Side-Chain Changes in a Minibinder for 40S Ribosomal Protein S12

The starting design is a 71-residue minibinder that lays two helices against a helical surface of its target, 40S ribosomal protein S12. All structures and binding outcomes described here come from computation, and none has been measured.

Target sequence: MSDAGSETASNHPEVEAQEVEVAAPSGPMSVEDALEQVIKTALVHDGLARGLRECAKALDKKEAHLCVLVETVTEAEYLKLIEALCTEHGIQLIKVSDAKVLGQWAGLAKIDREGKPRKVVGCSCVVITNYGEDSAALQVLLEYFKTR

Starting binder sequence: SSSDSSDSRDIIMDRILRIMIEIIKDLKRKIKNGEEPDEDSKEFLEVLKEIAKDRAKRRGYPEALEEILNA

The two are predicted to dock like this:
């Protein structure tokens, strides 16, 4: 059939929004904002491995969908290992800059009564084994992987 | 091409397993020399040994398995 007409967008009822809004779910927020939401969702669905120990296990067993790593605090040898495991299994790898932020996202913090993190344990690596929900944030990440 | 056979050793000992073994040796050497690795590295060492042994068995690398057990 004539698939060439990706501009057959006129055939879609509400398509005019695509030219402007196609990027809107991903456009204004960073990959980092989407990543935070995806990690938190995976956590509450028991789909998050946390720390190099759990992550290496999950990556080696092909249970992983996404790996997130703090490059600046990870020994170069450990980084090399994690990268190699991701490559072997075709797992996307995102690097972030702050281990305490990642630890917060991963639930490695005590939350006080005011809702503020109290004892944040830095985390250098997490692995998502179950995204939990199909969300707008997840779609932002998946699109980022396709286009980068 | 065919047995370009540095690859036979690499194939027998895949790159990931070799990286794991190198890390295991480095951490053990630091411990033996009194250079205590941090707690995260100690925990990682134990997991790496477990993963590397399992990987060596699954991939059929008996030489690597002995190296890991002796390391």
């Amino acid at each position: 059939m004539s698939d060439a007409g990706s501009e057959t967008a006129s055939n879609h009822p509400e398509v005019e929004a695509q030219e402007v809004e196609v990027a809107a779910p991903s456009g204004p927020m960073s990959v980092e904002d989407a990543l935070e939401q995806v990690i938190k969702t995976a956590l509450v669905h028991d789909g998050l491995a946390r720390g190099l120990r759990e992550c290496a296990k999950a990556l080696d067993k092909k249970e992983a969908h996404l790996c997130v790593l703090v490059e600046t605090v990870t020994e170069a040898e450990y980084l090399k290992l994690i990268e190699a495991l991701c490559t072997e299994h075709g797992i996307q790898l995102i690097k972030v800059s702050d281990a305490k932020v990642l630890g917060q996202w991963a639930g490695l913090a005590k939350i006080d009564r005011e809702g503020k993190p109290r004892k944040v344990v830095g985390c250098s690596c997490v692995v998502i084994t179950n995204y939990g929900e199909d969300s707008a944030a997840l779609q932002v990440l998946l699109e980022y992987f396709k286009t980068r | 091409s065919s047995s370009d056979s540095s690859d036979s050793r690499d194939i027998i000992m895949d790159r990931i397993l070799r990286i794991m073994i190198e890390i295991i040796k480095d951490l053990k050497r630091k411990i033996k020399n009194g250079e205590e690795p941090d707690e995260d590295s100690k925990e990682f060492l134990e997991v790496l040994k477990e993963i590397a042994k399992d990987r060596a068995k699954r991939r059929g690398y008996p030489e690597a398995l002995e190296e890991i057990l002796n390391a």

On the binder's first helix, Ile16, Ile19, Met20 and Ile23 cover a largely nonpolar target patch around Tyr78, Leu81, Ala84 and Leu85. On the second, Phe44 rests against target Leu52 and Tyr78, while Val47 and Ile51 lie along the target stretch from Arg53 to Asp60. Charged residues border this core. Binder Glu50 pairs with target Lys57, and binder Arg55, Arg58 and Arg59 reach the acidic edge formed by target Asp60 and Glu88. Binder Asp26 sits near target Glu77, and binder Asp54 near target Asp60.

Each round mutates the best design so far, called the reference, and is compared with it. Mutations carry forward only when the variant becomes the new reference.

Round 1. L48M, on the second helix, leaves predicted affinity about the same. Binder Leu48 only grazes target Leu81, whereas the longer, flexible methionine settles against it. Binder Asp26 meanwhile trades one acidic neighbor, target Glu77, for another, Glu75. The closer packing brings no evident benefit, and the starting design remains the reference.

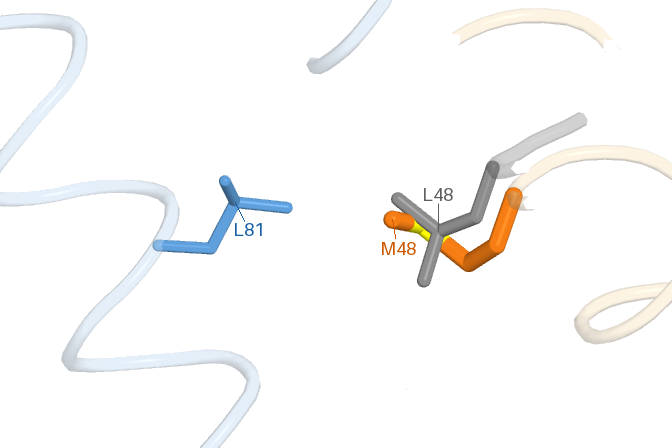
L48M is shown beside target Leu81, with the old side chain in gray, the new one in orange and the target in blue. Throughout, dashed lines are the polar contacts of just the one model drawn; the description keeps to bonds found in a majority of the models.

Round 2. I16R/I19R, on the first helix, scores far below the reference. Binder Ile16 normally lies against target Ala84, Leu85 and Glu88, and Ile19 against target Lys80 and Leu81. With the arginines present, the binder cannot be placed reliably. The likely cause is the cost of burying long, charged side chains on a nonpolar patch, though the effects of the two mutations cannot be separated.

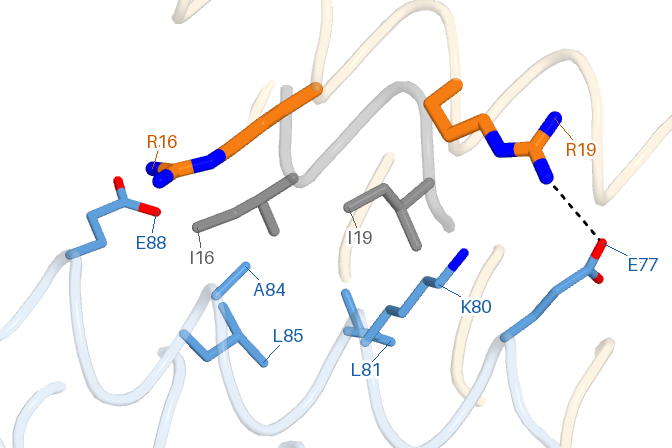
I16R/I19R is shown with target Glu77, Lys80, Leu81, Ala84, Leu85 and Glu88.

Round 3. F44S, on the second helix, scores level with the reference. The aromatic ring's packing against target Leu52 and Tyr78 gives way to a serine that touches target Arg53 and hydrogen-bonds to it. The new polar contact may offset the lost nonpolar ones.

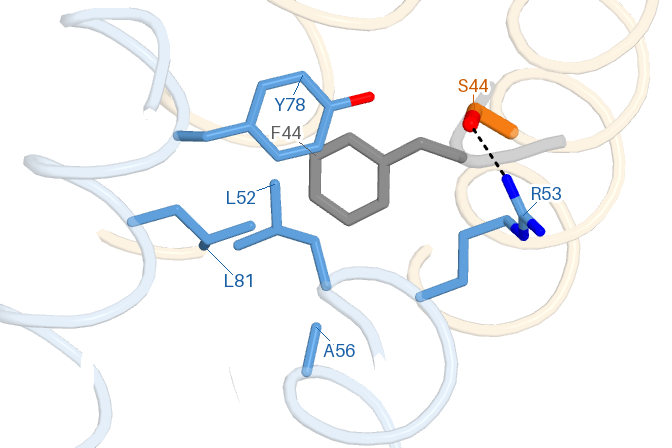
F44S is shown among target Leu52, Arg53, Ala56, Tyr78 and Leu81.

Round 4. With I19R/V47F, one mutation on each helix, predicted affinity falls sharply. In the reference, Ile19 covers target Lys80 and Leu81, and Val47 fits against target Arg53 and Lys57. The variant has no dependable binding geometry. I19R is shared with round 2, which makes it a suspect, but the bulky phenylalanine could also crowd the interface.

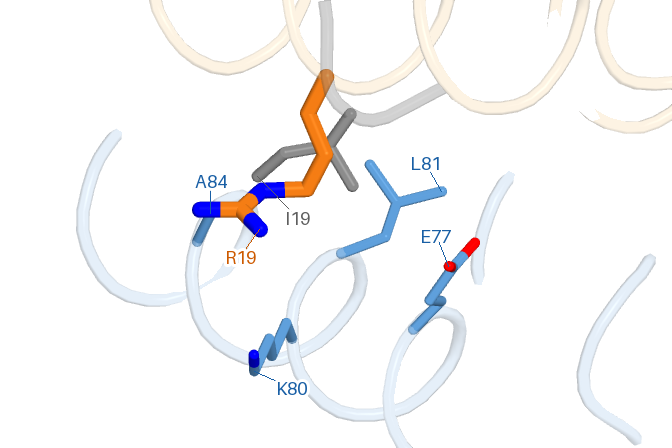
I19R is shown facing target Glu77, Lys80, Leu81 and Ala84.

Round 5. I19V/M20W, on the first helix, is inferior by the score. The shorter Val19 loses target Leu81 and only brushes Lys80. Trp20 keeps the methionine's contact with target Leu81 and extends to Asp60 and Leu85, but binder Ile51 comes away from target Lys57 and Asp60. Either thinner packing at position 19 or a wedging effect of the large ring could explain the decline.

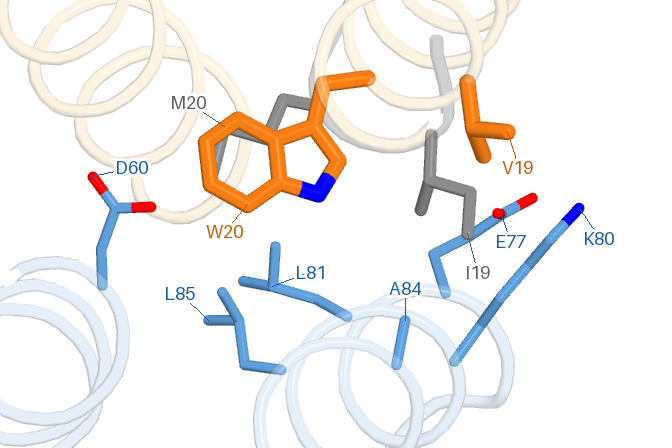
I19V/M20W is shown with target Asp60, Glu77, Lys80, Leu81, Ala84 and Leu85.

Round 6. With D54R, on the second helix, the modelled interaction gets stronger. Binder Asp54 places a negative charge beside target Asp60, and arginine turns that likely repulsion into a salt bridge. Elsewhere, binder Arg55 gives up its own bridge to Asp60, Ile51 loses contact with target Lys57, and Asp26 is no longer near target Glu77. This variant becomes the reference.

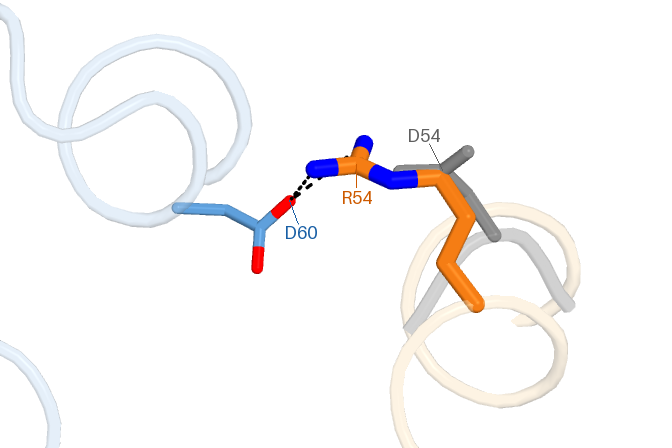
D54R is shown next to target Asp60.

Round 7. E22R/V47A, spanning both helices, scores above the reference. Binder Glu22 has no stable partner, whereas Arg22 forms a salt bridge with target Glu77. Ala47, though smaller than valine, still lies against target Arg53 and Lys57. Binder Glu50 regains its starting bridge to Lys57, while binder Glu43 loses one to Arg53. The new charge pair is a plausible source of the gain, but neither mutation is tested alone. Both carry forward.

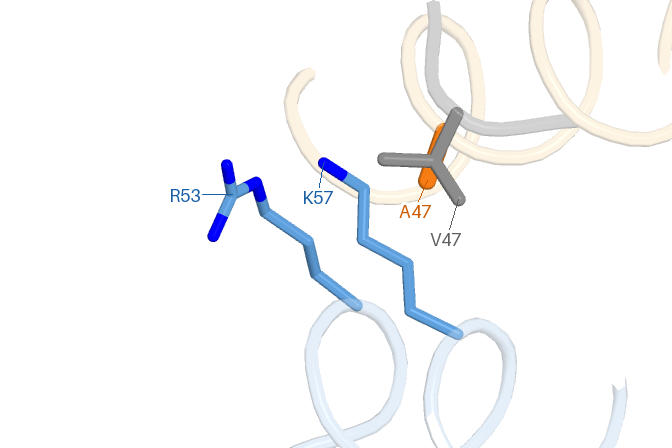
V47A is shown with target Arg53 and Lys57.

Round 8. S3M makes no appreciable difference to the score. The position lies in a loop near the binder's amino terminus, where neither serine nor methionine holds a lasting contact with the target.

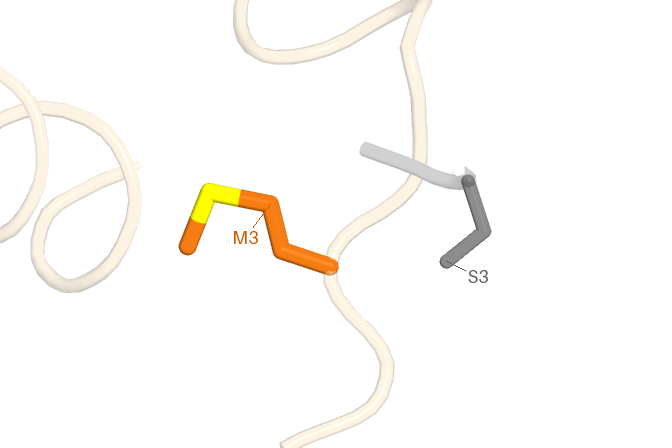
S3M is shown with the old binder overlaid on the new pose and no target residue near enough to draw.

Round 9. After E50D, on the second helix, predicted affinity holds steady. Aspartate keeps the charge but is one methylene shorter, and the salt bridge to target Lys57 disappears. Binder Ala47 also leaves target Arg53, and Leu48 leaves target Leu81. The bridge seems to contribute little, as is common for ion pairs that compete with water.

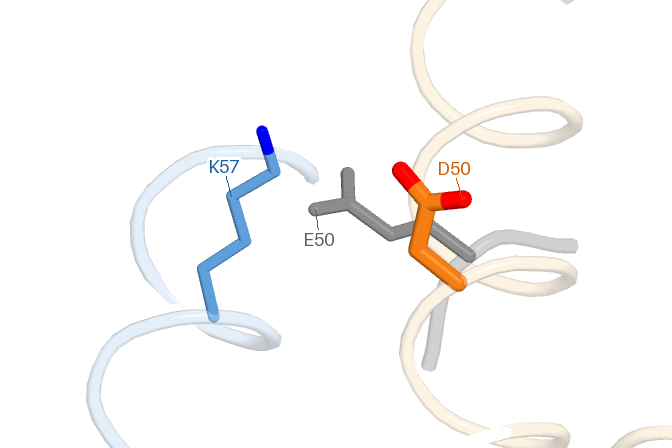
E50D is shown beside target Lys57.

Round 10. K25R/S41N, one mutation on each helix, scores about the same as the reference. Neither residue at position 25 engages the target, and Asn41 loses the serine's faint contact with target Tyr78. Binder Lys30 gains a salt bridge to target Glu75, while binder Glu43 and Leu48 draw away from target Arg53 and Leu81, respectively. These shifts may be minor or may cancel.

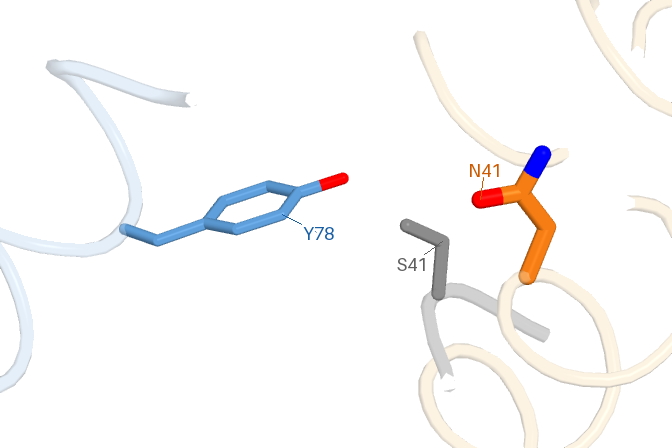
S41N is shown near target Tyr78.

Round 11. E43S/E50D, on the second helix, leaves the modelled interaction essentially as strong as before. Ser43 stays against target Arg53, as the glutamate does, and adds a backbone hydrogen bond with it. Asp50 again makes no bridge to target Lys57, consistent with that pair being dispensable.

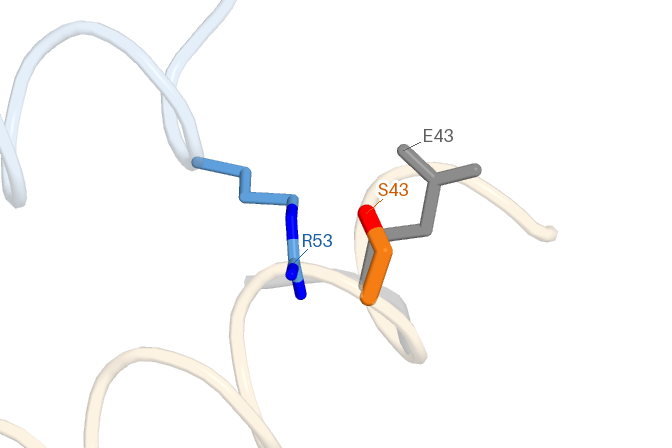
E43S is shown with target Arg53.

Round 12. L48I/R55Y, also on the second helix, is neither superior nor inferior by the score. Ile48 meets target Leu81 just as leucine does. Tyr55 replaces the arginine's salt bridge to target Glu88 with glancing contacts to target Asp60, Leu85, Glu88 and His89. New packing of binder Ile12 against Glu88 and binder Phe44 against Leu81 may compensate.

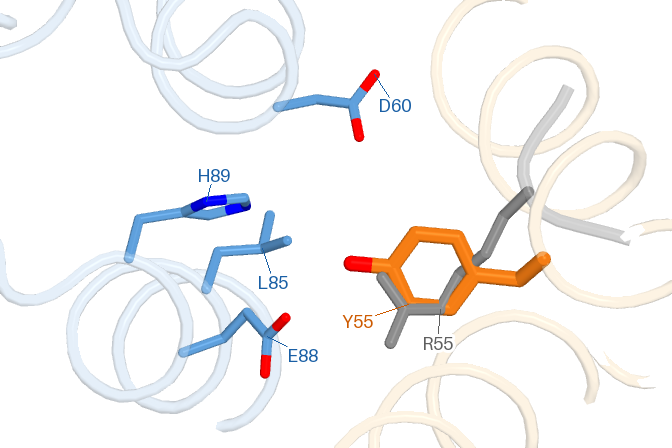
R55Y is shown among target Asp60, Leu85, Glu88 and His89.

Round 13. With I23R, on the first helix, the modelled interaction gets much weaker. Binder Ile23 nestles among target Glu77, Tyr78 and Leu81, and the arginine variant yields no trustworthy placement. Because the mutation stands alone, the loss belongs to this position. The site appears to need compact nonpolar packing, even with an acidic residue nearby.

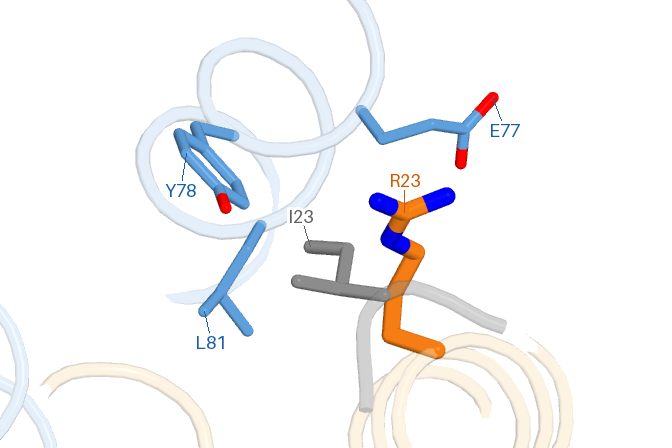
I23R is shown with target Glu77, Tyr78 and Leu81.

Round 14. R54K, on the second helix, scores on a par with the reference. Lysine retains the positive charge but makes only slight contact with target Asp60, in place of the arginine's salt bridge. A firm ion pair here seems unnecessary.

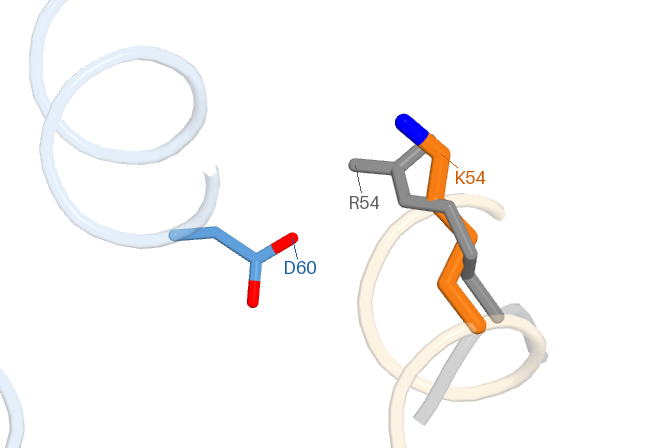
R54K is shown beside target Asp60.

Round 15. R54L leaves predicted affinity about where it is. Leucine loses the bridge to target Asp60 and finds no other steady partner, and binder Leu48 slips off target Leu81. Since arginine, lysine and leucine perform alike, the gain in round 6 probably owes more to removing the aspartate's repulsion than to adding a salt bridge.

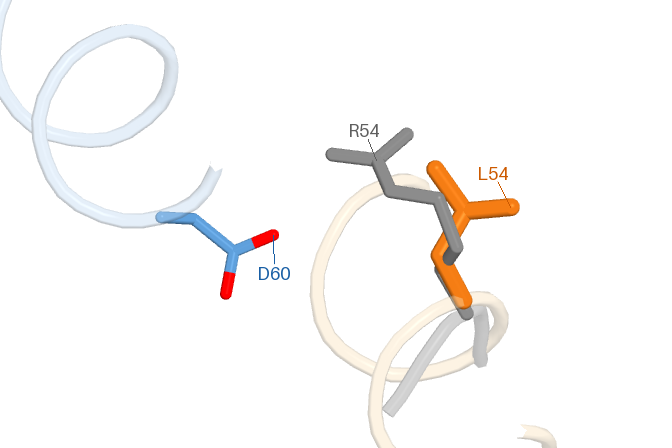
R54L is shown with target Asp60.

Round 16. With R58A, on the second helix, the score is practically unchanged. Trimming the arginine to a methyl group removes its salt bridge to target Asp60. Binder Arg54 still pairs with that aspartate, which may make Arg58 redundant.

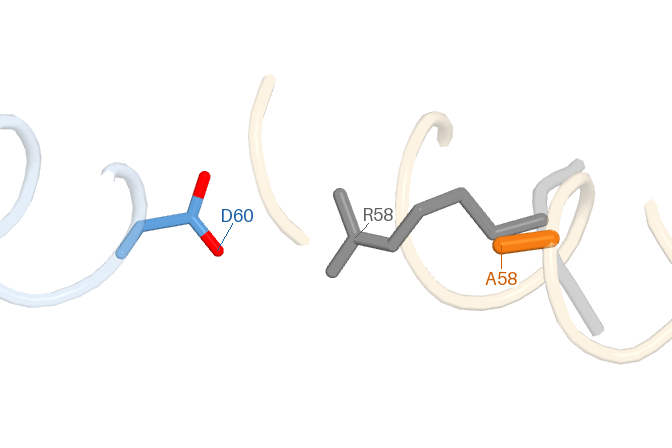
R58A is shown near target Asp60.

Round 17. I12L, on the first helix, scores level with the reference. Neither isomer holds a steady contact with the target. A hydrogen bond appears between binder Ser41 and target Tyr78, without evident benefit, and the round 7 design remains the reference.

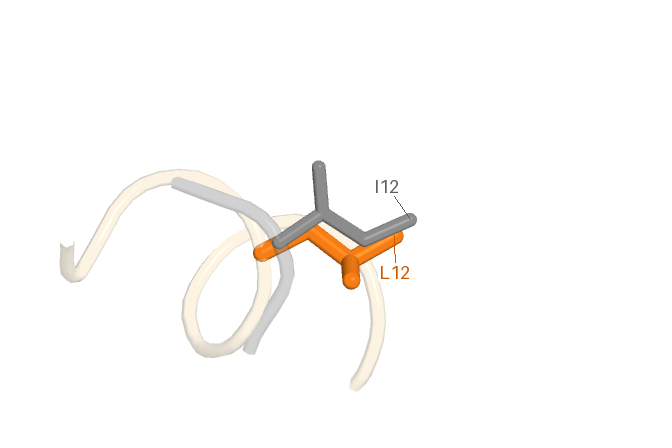
I12L is shown with no target residue close enough to include.

Round 18. I19T/R55Q, spanning both helices, is far inferior by the score. The smaller, polar Thr19 keeps contact with target Leu81 but loses Lys80. Gln55 exchanges the salt bridge to target Glu88 for a hydrogen bond to target Asp60. Losing that bridge is tolerated in round 12, whereas every variant that alters Ile19 scores lower. This points toward I19T as the main cause without isolating it.

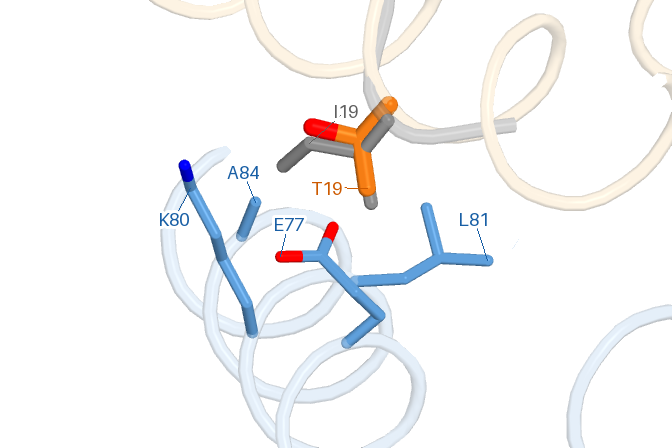
I19T is shown facing target Glu77, Lys80, Leu81 and Ala84.

Round 19. With I12L/R15Y, on the first helix, predicted affinity rises. Binder Arg15 only skims target Ala84, whereas tyrosine rests against it, and Leu12 now reaches target Thr87 and Glu88. Binder Arg9 gains a hydrogen bond to the Glu88 backbone, and Arg55 recovers its bridge to target Asp60. Since I12L alone is neutral, the gain probably depends on Tyr15, by itself or together with Leu12. A broad ring is well suited to covering an alanine's methyl group. This variant becomes the reference.

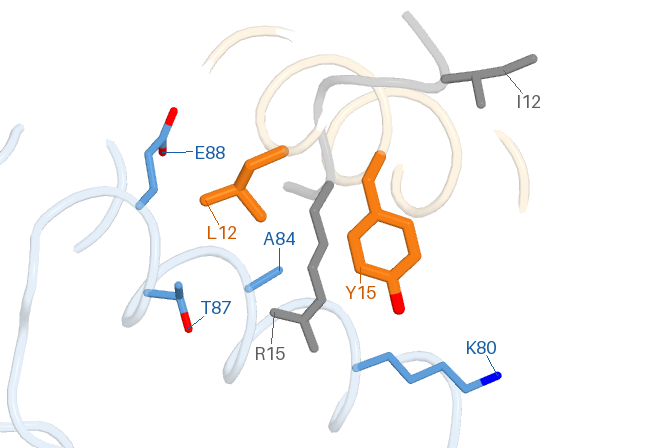
I12L/R15Y is shown with target Lys80, Ala84, Thr87 and Glu88, with the old binder overlaid on the new pose.

The best design overall is that of round 19, which carries I12L/R15Y/E22R/V47A/D54R. It scores far above the starting design, and its interface is predicted with confidence.

Final binder sequence: SSSDSSDSRDILMDYILRIMIRIIKDLKRKIKNGEEPDEDSKEFLEALKEIAKRRAKRRGYPEALEEILNA

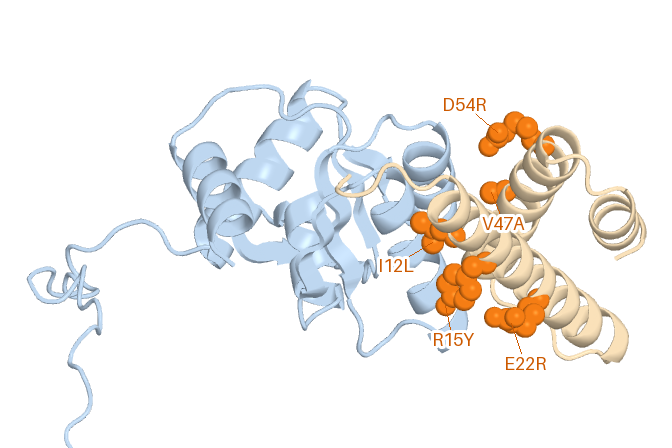
The whole final complex is shown with the target in pale blue, the binder in pale orange and the side chains that differ from the start as orange spheres.

For this target, the predictions favor a nonpolar face on the binder's first helix, with Ile16, Ile19, Met20 and Ile23 covering the patch around target Tyr78, Leu81, Ala84 and Leu85. The evidence is most direct for Ile23 and repeated, though always in paired mutations, for Ile19. Binder Leu12 and Tyr15 together extend this face over target Ala84, Thr87 and Glu88.

Around that core, the predictions favor side chains compatible with the target's acidic rim. Binder position 54, beside target Asp60, accepts a basic residue or leucine, and Arg22 opposite target Glu77 is favored in combination with a small Ala47. The second helix is otherwise fairly tolerant, with neutral replacements at positions 43, 44, 48, 50 and 58, and its individual salt bridges appear to matter little. The features predicted to be worth avoiding are arginine within the isoleucine core, aspartate facing target Asp60 and, less certainly, a smaller or polar residue at position 19 or a large ring at position 20 or 47.